Designing a minibinder against a PASTA domain-containing protein

The target, from Streptosporangiaceae, is a PASTA domain-containing protein, or possibly one domain of it: MGSALDRDNVHAFVCEVVEWVVDRIRHAERLPRRSRHVRLPDLTGLPVPEARLRAMEAGVTLTLVRTQPNPPPVPGMVIEQSPDPERRVRRDSAVTVWLRF

The starting binder has 68 residues and four helices: MSEEDEEIVRRLANSGELERAFTYVRQVAEEELAEDGRLSRRALRVLGDLARQEGDLERARAIYERIQ

Here is the predicted structure of the unmutated complex.
């Protein structure tokens, strides 16, 4: 009964979960009269979880760049970001942050 | 998913900010998939709890069964 639980089963399940999450986000999205551009927050000095929250609130996403090949199991700290804070970018743009652990 | 990530998601969900809770979890889940090809046990537990909170008990059960 469980012999078909290998990689294909796990992959299909993950896809279903991701689709569900996307659907919940889209169902709850506000009407499109919000600005197409947003002002970047200053994320430097924040641990990753707080940087994620600030980015989400500002309407952008993060791309995380680790500065260590085998980081310890703790949140990294943002030491640099690009583009710079206060720049205007399109809503949902990716902001690159560099992490130190 | 860190303990701090979980606390943020739970706070958002408990205050009724479900869209923001799902948006936050989506970002963490996508990072885990990109790095590991899988979701962590903590991410799955949080997703199951969100499904339960929305009343989708079948989905919550399916998610909880996959925690490894």
């Amino acid at each position: 009964m469980g012999s078909a639980l290998d990689r294909d089963n796990v992959h299909a399940f993950v896809c279903e979960v991701v689709e569900w999450v996307v659907d919940r986000i889209r169902h709850a999205e506000r009407l499109p009269r919000r600005s197409r551009h947003v002002r970047l927050p200053d994320l430097t000095g924040l641990p990753v979880p707080e940087a994620r929250l600030r980015a989400m609130e500002a309407g952008v996403t993060l791309t995380l760049v680790r500065t260590q090949p085998n980081p310890p199991p703790v949140p990294g700290m943002v030491i640099e970001q690009s583009p710079d804070p206060e720049r205007r970018v399109r809503r949902d743009s990716a902001v690159t942050v560099w992490l130190r652990f | 998913m860190s303990e701090e990530d979980e606390e943020i998601v739970r706070r958002l969900a408990n205050s009724g900010e479900l869209e923001r809770a799902f948006t936050y979890v989506r970002q963490v889940a996508e990072e885990e998939l990109a790095e590991d090809g899988r979701l962590s046990r903590r991410a799955l537990r949080v997703l199951g709890d969100l499904a339960r909170q929305e009343g989708d008990l079948e989905r919550a059960r399916a998610i909880y069964e996959r925690i490894q």

The site on the target has two parts. One is a largely hydrophobic helical face that includes Phe13, Val14, Val17, Trp20, Val21 and Ile25, along with the charged Arg24. The other combines helical residues Pro49, Arg52, Leu53, Met56 and Glu57 with strand residues Leu62, Leu64 and Arg66. Nothing here is measured: the structures are computed, and each verdict on binding comes from a predicted rating of the interface. All mutations are in the binder, and each trial is compared with the working design, the best one so far.

1. What does Arg59Ala do in helix 4? It is predicted to weaken binding. Arginine rests against the target's Trp20, while the alanine variant has no reliable pose. A long side chain can cover an indole ring that a methyl group can hardly reach, so lost packing is the likely cause.

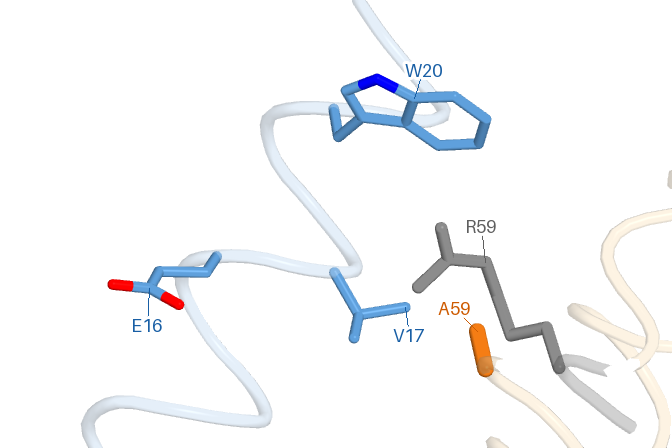
Arg59Ala near target Glu16, Val17 and Trp20, with the old side chain gray, the new one orange and target residues blue. These views use one predicted model apiece and draw its polar contacts as dashes; the text goes by what most predictions agree on, which may be fewer bonds.

2. How does Glu35Asp + Glu54Pro fare? The pair scores below the working design. Glu35 forms a salt bridge with the target's Arg66, and Glu54 both packs and pairs with the target's Arg24. The variant cannot be placed with confidence. Aspartate has less reach, and proline removes a charge and may disrupt helix 3, but their effects cannot be separated.

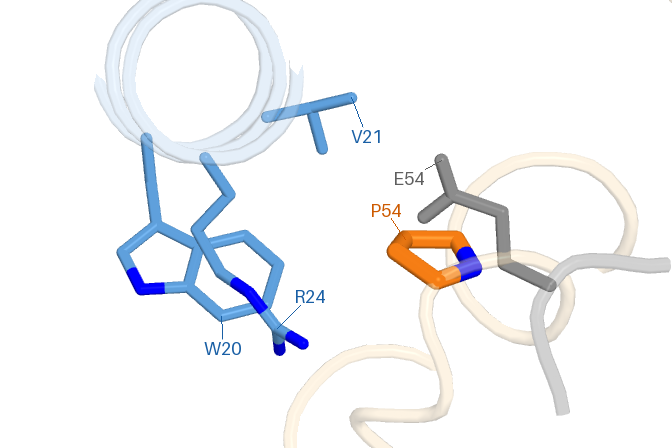
Glu54Pro beside target Trp20, Val21 and Arg24.

3. What happens with Arg26Val in helix 2? Computed binding goes down. Arginine lies across the target's Val21, Val22 and Ile25, and with valine the pose becomes uncertain. A hydrophobic patch might seem to invite valine, but arginine's long hydrocarbon stem probably spans it better, and valine is also less comfortable in a helix.

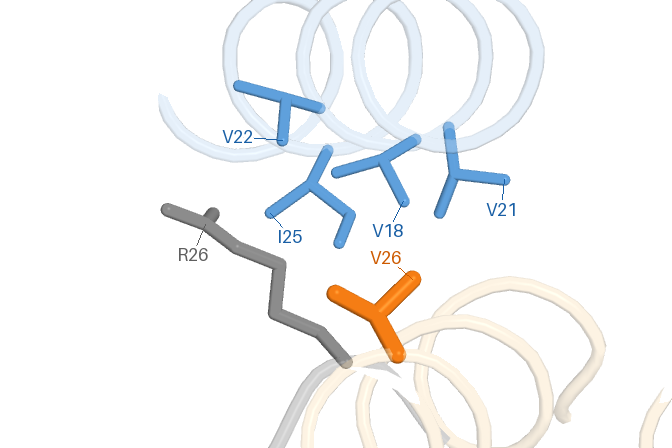
Arg26Val with target Val18, Val21, Val22 and Ile25.

4. Does Ile63Val matter in helix 4? By the model, it makes the binder less likely to bind. Isoleucine touches the target's Phe13 and Val17, and no dependable arrangement emerges for valine. The difference is a single carbon, which suggests that this spot needs its full hydrophobic volume.

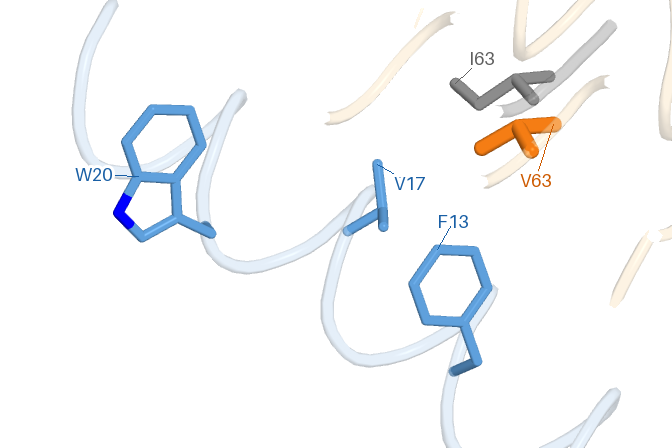
Ile63Val with target Phe13, Val17 and Trp20.

5. What about Arg38Glu, in the loop after helix 2? It is predicted to improve binding and enters the working design. Neither side chain makes lasting contact with the target, so the contacts do not explain the result. An added negative charge might suit this arginine-rich target, but that is conjecture.

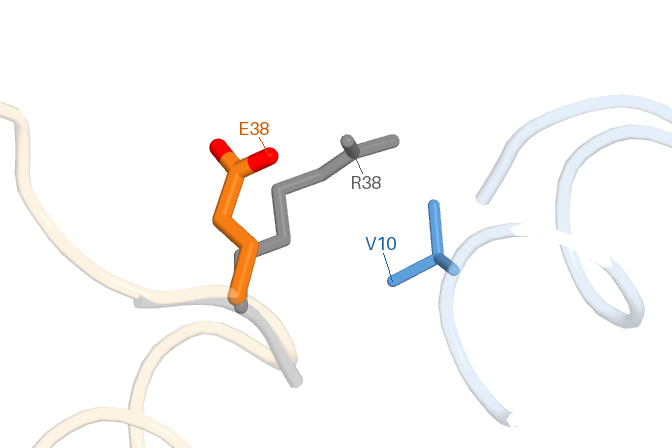
Arg38Glu shown with target Val10.

6. How does Phe22Ile play out in helix 2? Computed binding falls sharply. The phenyl ring sits among the target's Trp20, Val21, Arg24 and Ile25, whereas the isoleucine variant finds no convincing pose. Hydrophobicity alone seems insufficient, and the ring's size and flat shape probably matter.

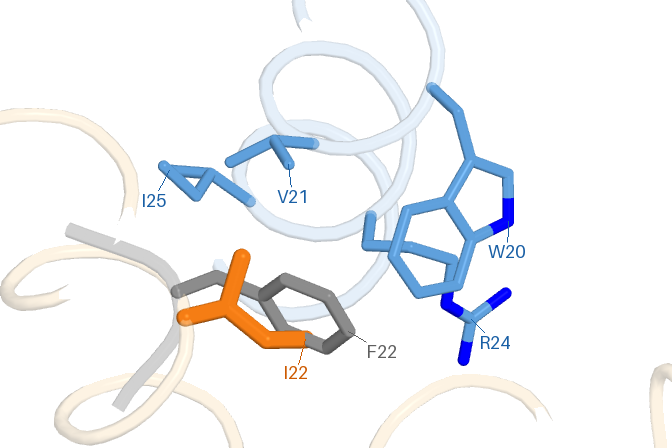
Phe22Ile among target Trp20, Val21, Arg24 and Ile25.

7. What follows from Gln27Arg in the same helix? It scores far below the working design. Glutamine only grazes the target's Arg52, Thr61 and Leu62, yet the pose becomes unreliable when it is replaced. Arginine may crowd this space and repel Arg52, so even a light contact can leave little freedom.

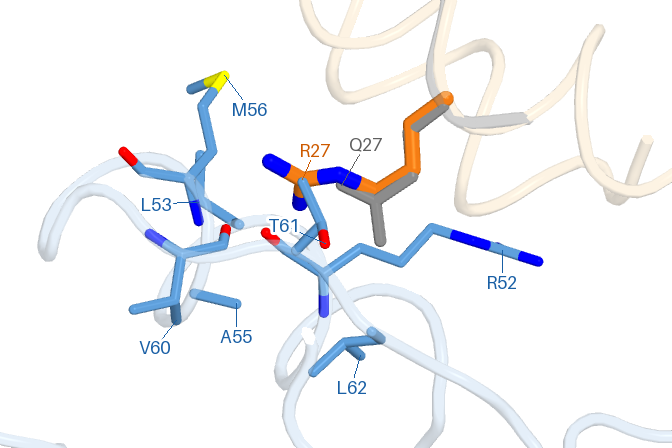
Gln27Arg, overlaid on the earlier design's pose, near target Arg52, Met56, Thr61 and Leu62.

8. How does Arg59Met compare? Predicted binding is essentially unchanged, and Arg59 stays. Methionine keeps the contact with the target's Trp20 and adds Glu16. Elsewhere, the binder's Asp56 gains a hydrogen bond to Trp20 and Ile63 packs against Val17, while Leu44 and Leu47 lose contact with the target's Phe13 and Trp20, respectively. Taken with alanine, this suggests that reach matters more than charge here.

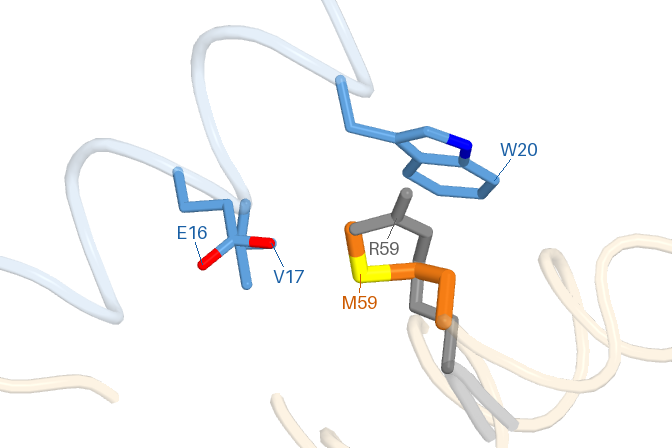
Arg59Met near target Glu16, Val17 and Trp20.

9. What does Arg66His bring to helix 4? It is predicted to strengthen binding and is carried forward. Arginine touches the target's Phe13, while histidine touches both Phe13 and Val10. The binder's Leu39 and Ile63 also pick up target Val14 and Val17, though Leu44 leaves Phe13. A compact, mostly neutral ring plausibly suits this nonpolar patch better.

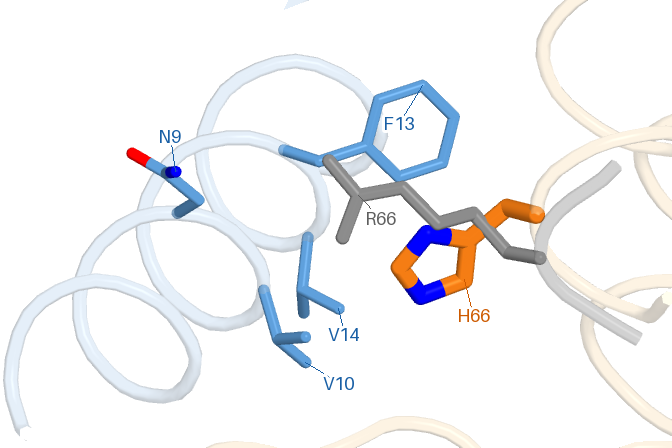
Arg66His with target Asn9, Val10, Phe13 and Val14.

10. Does Glu19Asp make a difference in helix 2? Computed binding goes up, and the working design takes the mutation. Glutamate leans on the target's Ala28, whereas aspartate forms a salt bridge with the target's Arg24. The shorter side chain seems to position the same charge more usefully, even though the binder's Leu33 loses touch with target Val14.

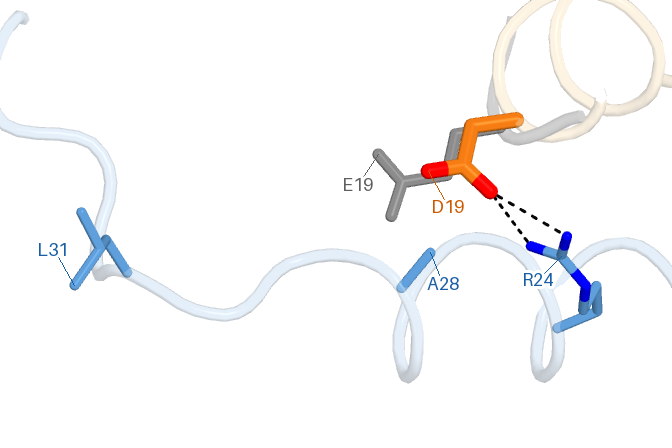
Glu19Asp near target Arg24, Ala28 and Leu31.

11. What is the effect of Ile8Arg in helix 1? The binder becomes much less likely to bind, by the model. Isoleucine lies against the target's Pro49, and the arginine variant has no trustworthy pose. Proline offers a small nonpolar surface, probably a poor partner for a long, charged side chain.

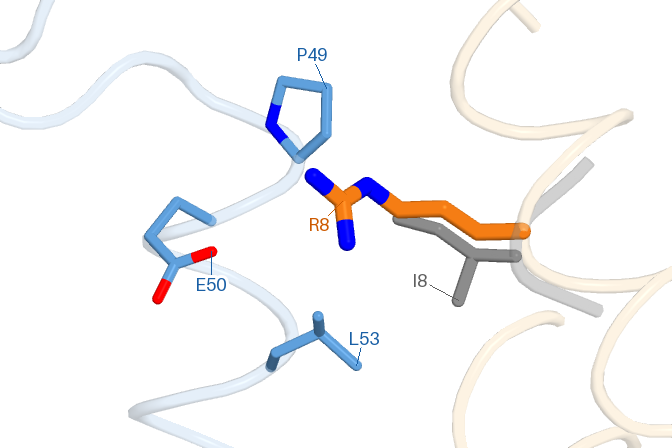
Ile8Arg near target Pro49, Glu50 and Leu53.

12. And Arg26Lys? It scores about level with the working design, which keeps arginine. Lysine covers the same target residues, Val21, Val22 and Ile25, although the binder's Leu33 loses target Cys15 and Val18. Together with the valine result, this points to a long aliphatic stem as the useful feature.

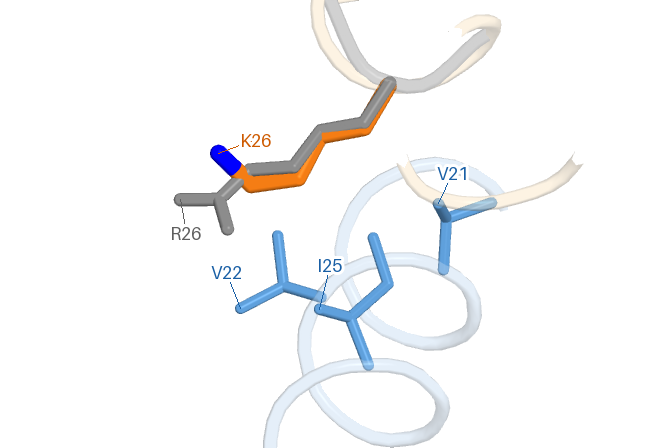
Arg26Lys with target Val21, Val22 and Ile25.

13. Where does Phe22Lys lead? It is predicted to impair binding severely. In the working design the ring meets the target's Trp20, Arg24 and Ile25, and with lysine the model cannot settle on a pose. Like isoleucine, lysine lacks a broad aromatic face, and it may also bring an unwelcome positive charge close to Arg24.

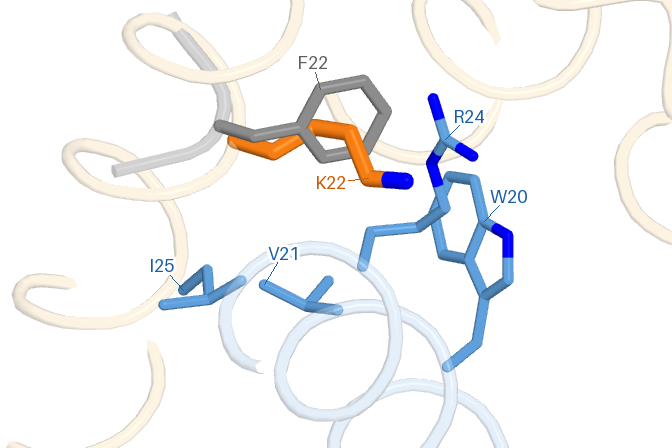
Phe22Lys among target Trp20, Val21, Arg24 and Ile25.

14. How does the loop mutation Leu39Tyr turn out? Computed binding drops steeply. Leucine touches the target's Val14; tyrosine adds Val10 and His11, with a hydrogen bond to the His11 backbone. But the binder shifts. Its Ile8 and Leu33 gain target Leu53 and His11, while Asp19 and Phe22 lose the target's Arg24 and Arg26 loses Val21. The larger ring apparently wins local contacts at the expense of central ones.

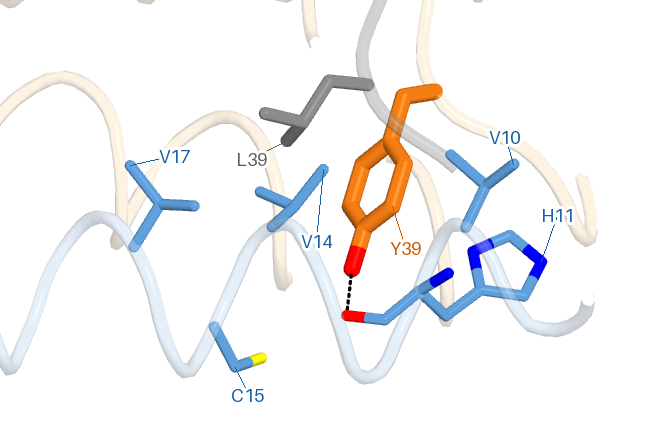
Leu39Tyr near target Val10, His11, Val14, Cys15 and Val17.

15. What comes of Asp5Arg + Glu54Ala? The pair scores well below the working design. Asp5 touches the target's Pro49 and pairs with Arg52, while Glu54 pairs with the target's Arg24. The variant's placement is uncertain. Both acids are gone, and the new arginine may repel Arg52, but either mutation could be responsible.

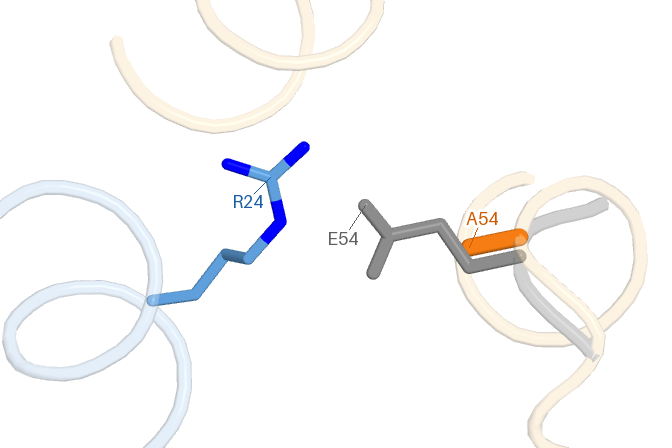
Glu54Ala, overlaid on the earlier design's pose, beside target Arg24.

16. What does Leu47Val + Arg59His do across helices 3 and 4? It is predicted to weaken binding greatly. Both original residues press on the target's Trp20, and the variant yields no credible pose. Shorter side chains may leave the indole poorly covered, though the trial cannot apportion the loss between them.

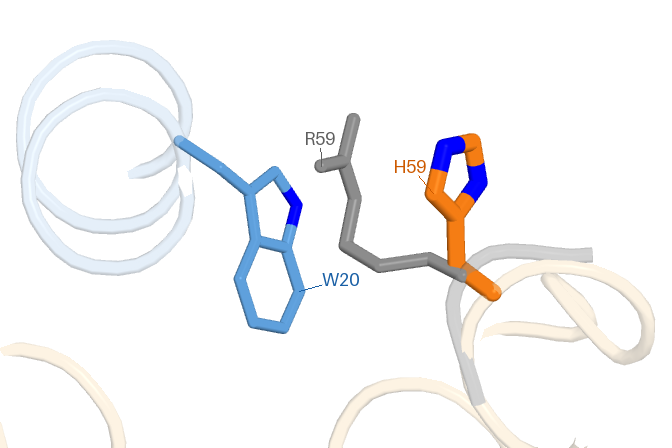
Arg59His, overlaid on the earlier design's pose, beside target Trp20.

17. How about Asp5Trp + Glu30Leu? The pair scores above the working design, and both mutations are kept. Trp5 gives up the target's Pro49 and the salt bridge, merely brushing Arg52. Position 30 trades faint contact with target Val18 and Val22 for faint contact with Thr61. Elsewhere, the binder's Gln27 gains a hydrogen bond to the target's Leu62 backbone, and Leu44 and Leu47 gain Val17 and Val21. Meanwhile, binder Arg26 loses Val22, Leu33 loses Cys15, and the Gly37 backbone loses its hydrogen bond to His11. The benefit may come from this resettling, and neither mutation can claim it alone.

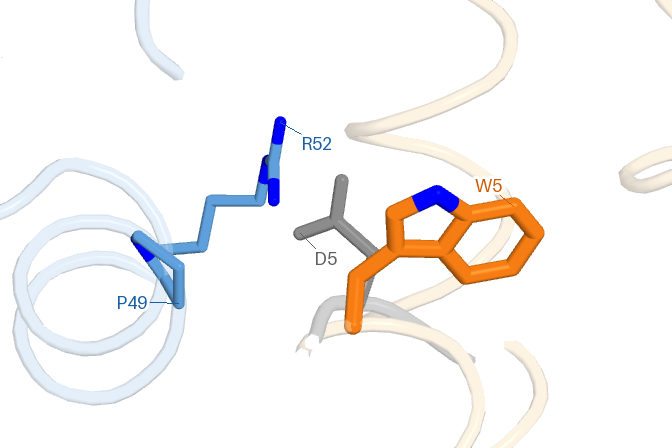
Asp5Trp near target Pro49 and Arg52.

18. What changes with Arg20Lys + Gln53Arg? Computed binding holds roughly steady, and the pair is not adopted. Lys20 retains arginine's packing against the target's Met56 but loses the salt bridge to Glu57. The binder's position 53 has no persistent target contact either way. That salt bridge therefore looks dispensable, at least in this combination.

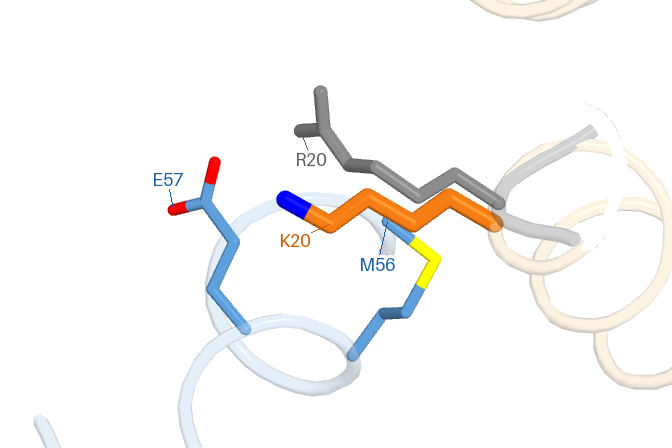
Arg20Lys near target Met56 and Glu57.

19. How does Thr23Tyr + Tyr24Met do in helix 2? By the model, the variant is far less likely to bind. Thr23 touches the target's Met56, while Tyr24 lies against Arg52 and Leu53 and hydrogen-bonds to the Pro49 backbone. No firm pose remains after the changes. Methionine cannot donate that hydrogen bond, and tyrosine may be too bulky at 23; either could account for the loss.

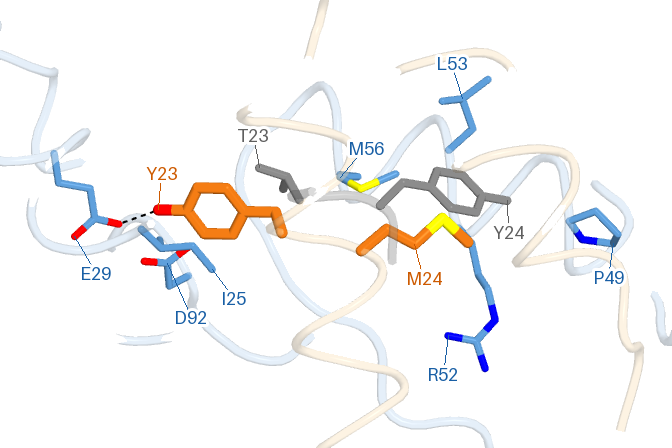
Thr23Tyr + Tyr24Met near target Ile25, Pro49, Arg52, Leu53 and Met56.

The best design overall carries Asp5Trp + Glu19Asp + Glu30Leu + Arg38Glu + Arg66His. It scores far above the start, with a confidently predicted interface: MSEEWEEIVRRLANSGELDRAFTYVRQVALEELAEDGELSRRALRVLGDLARQEGDLERARAIYEHIQ

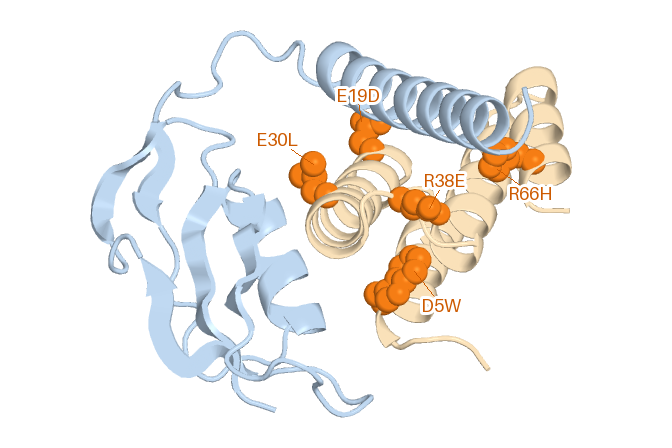
The whole final complex, with the target pale blue, the binder pale orange and side chains that differ from the start as orange spheres.

What does this target want from a binder? Along its hydrophobic helical face, the predictions favor close, well-sized packing: an aromatic ring at binder position 22, long stems at 26 and 59, isoleucine at 63, histidine over arginine at 66 and leucine over tyrosine at 39. The binder's Leu44, Leu47 and Ala51 complete the cover of target Val17, Trp20 and Val21.

On the other part of the site, the predictions favor keeping the binder's Ile8 against target Pro49 and Gln27 beside the strand, with Thr23 and Tyr24 supported only as a pair. Acids face the target's arginines: Asp19 and Glu54 at Arg24, Glu31 at Arg52 and Glu35 at Arg66. Of these, only position 19 is tested alone. Glu38 and the Trp5 and Leu30 pair are also favored, for less clear reasons.

The predictions argue against shrinking side chains on the hydrophobic face, putting positive charge at binder positions 8, 22 or 27, and adding bulk that pulls the binder away from the target's Val21 and Arg24.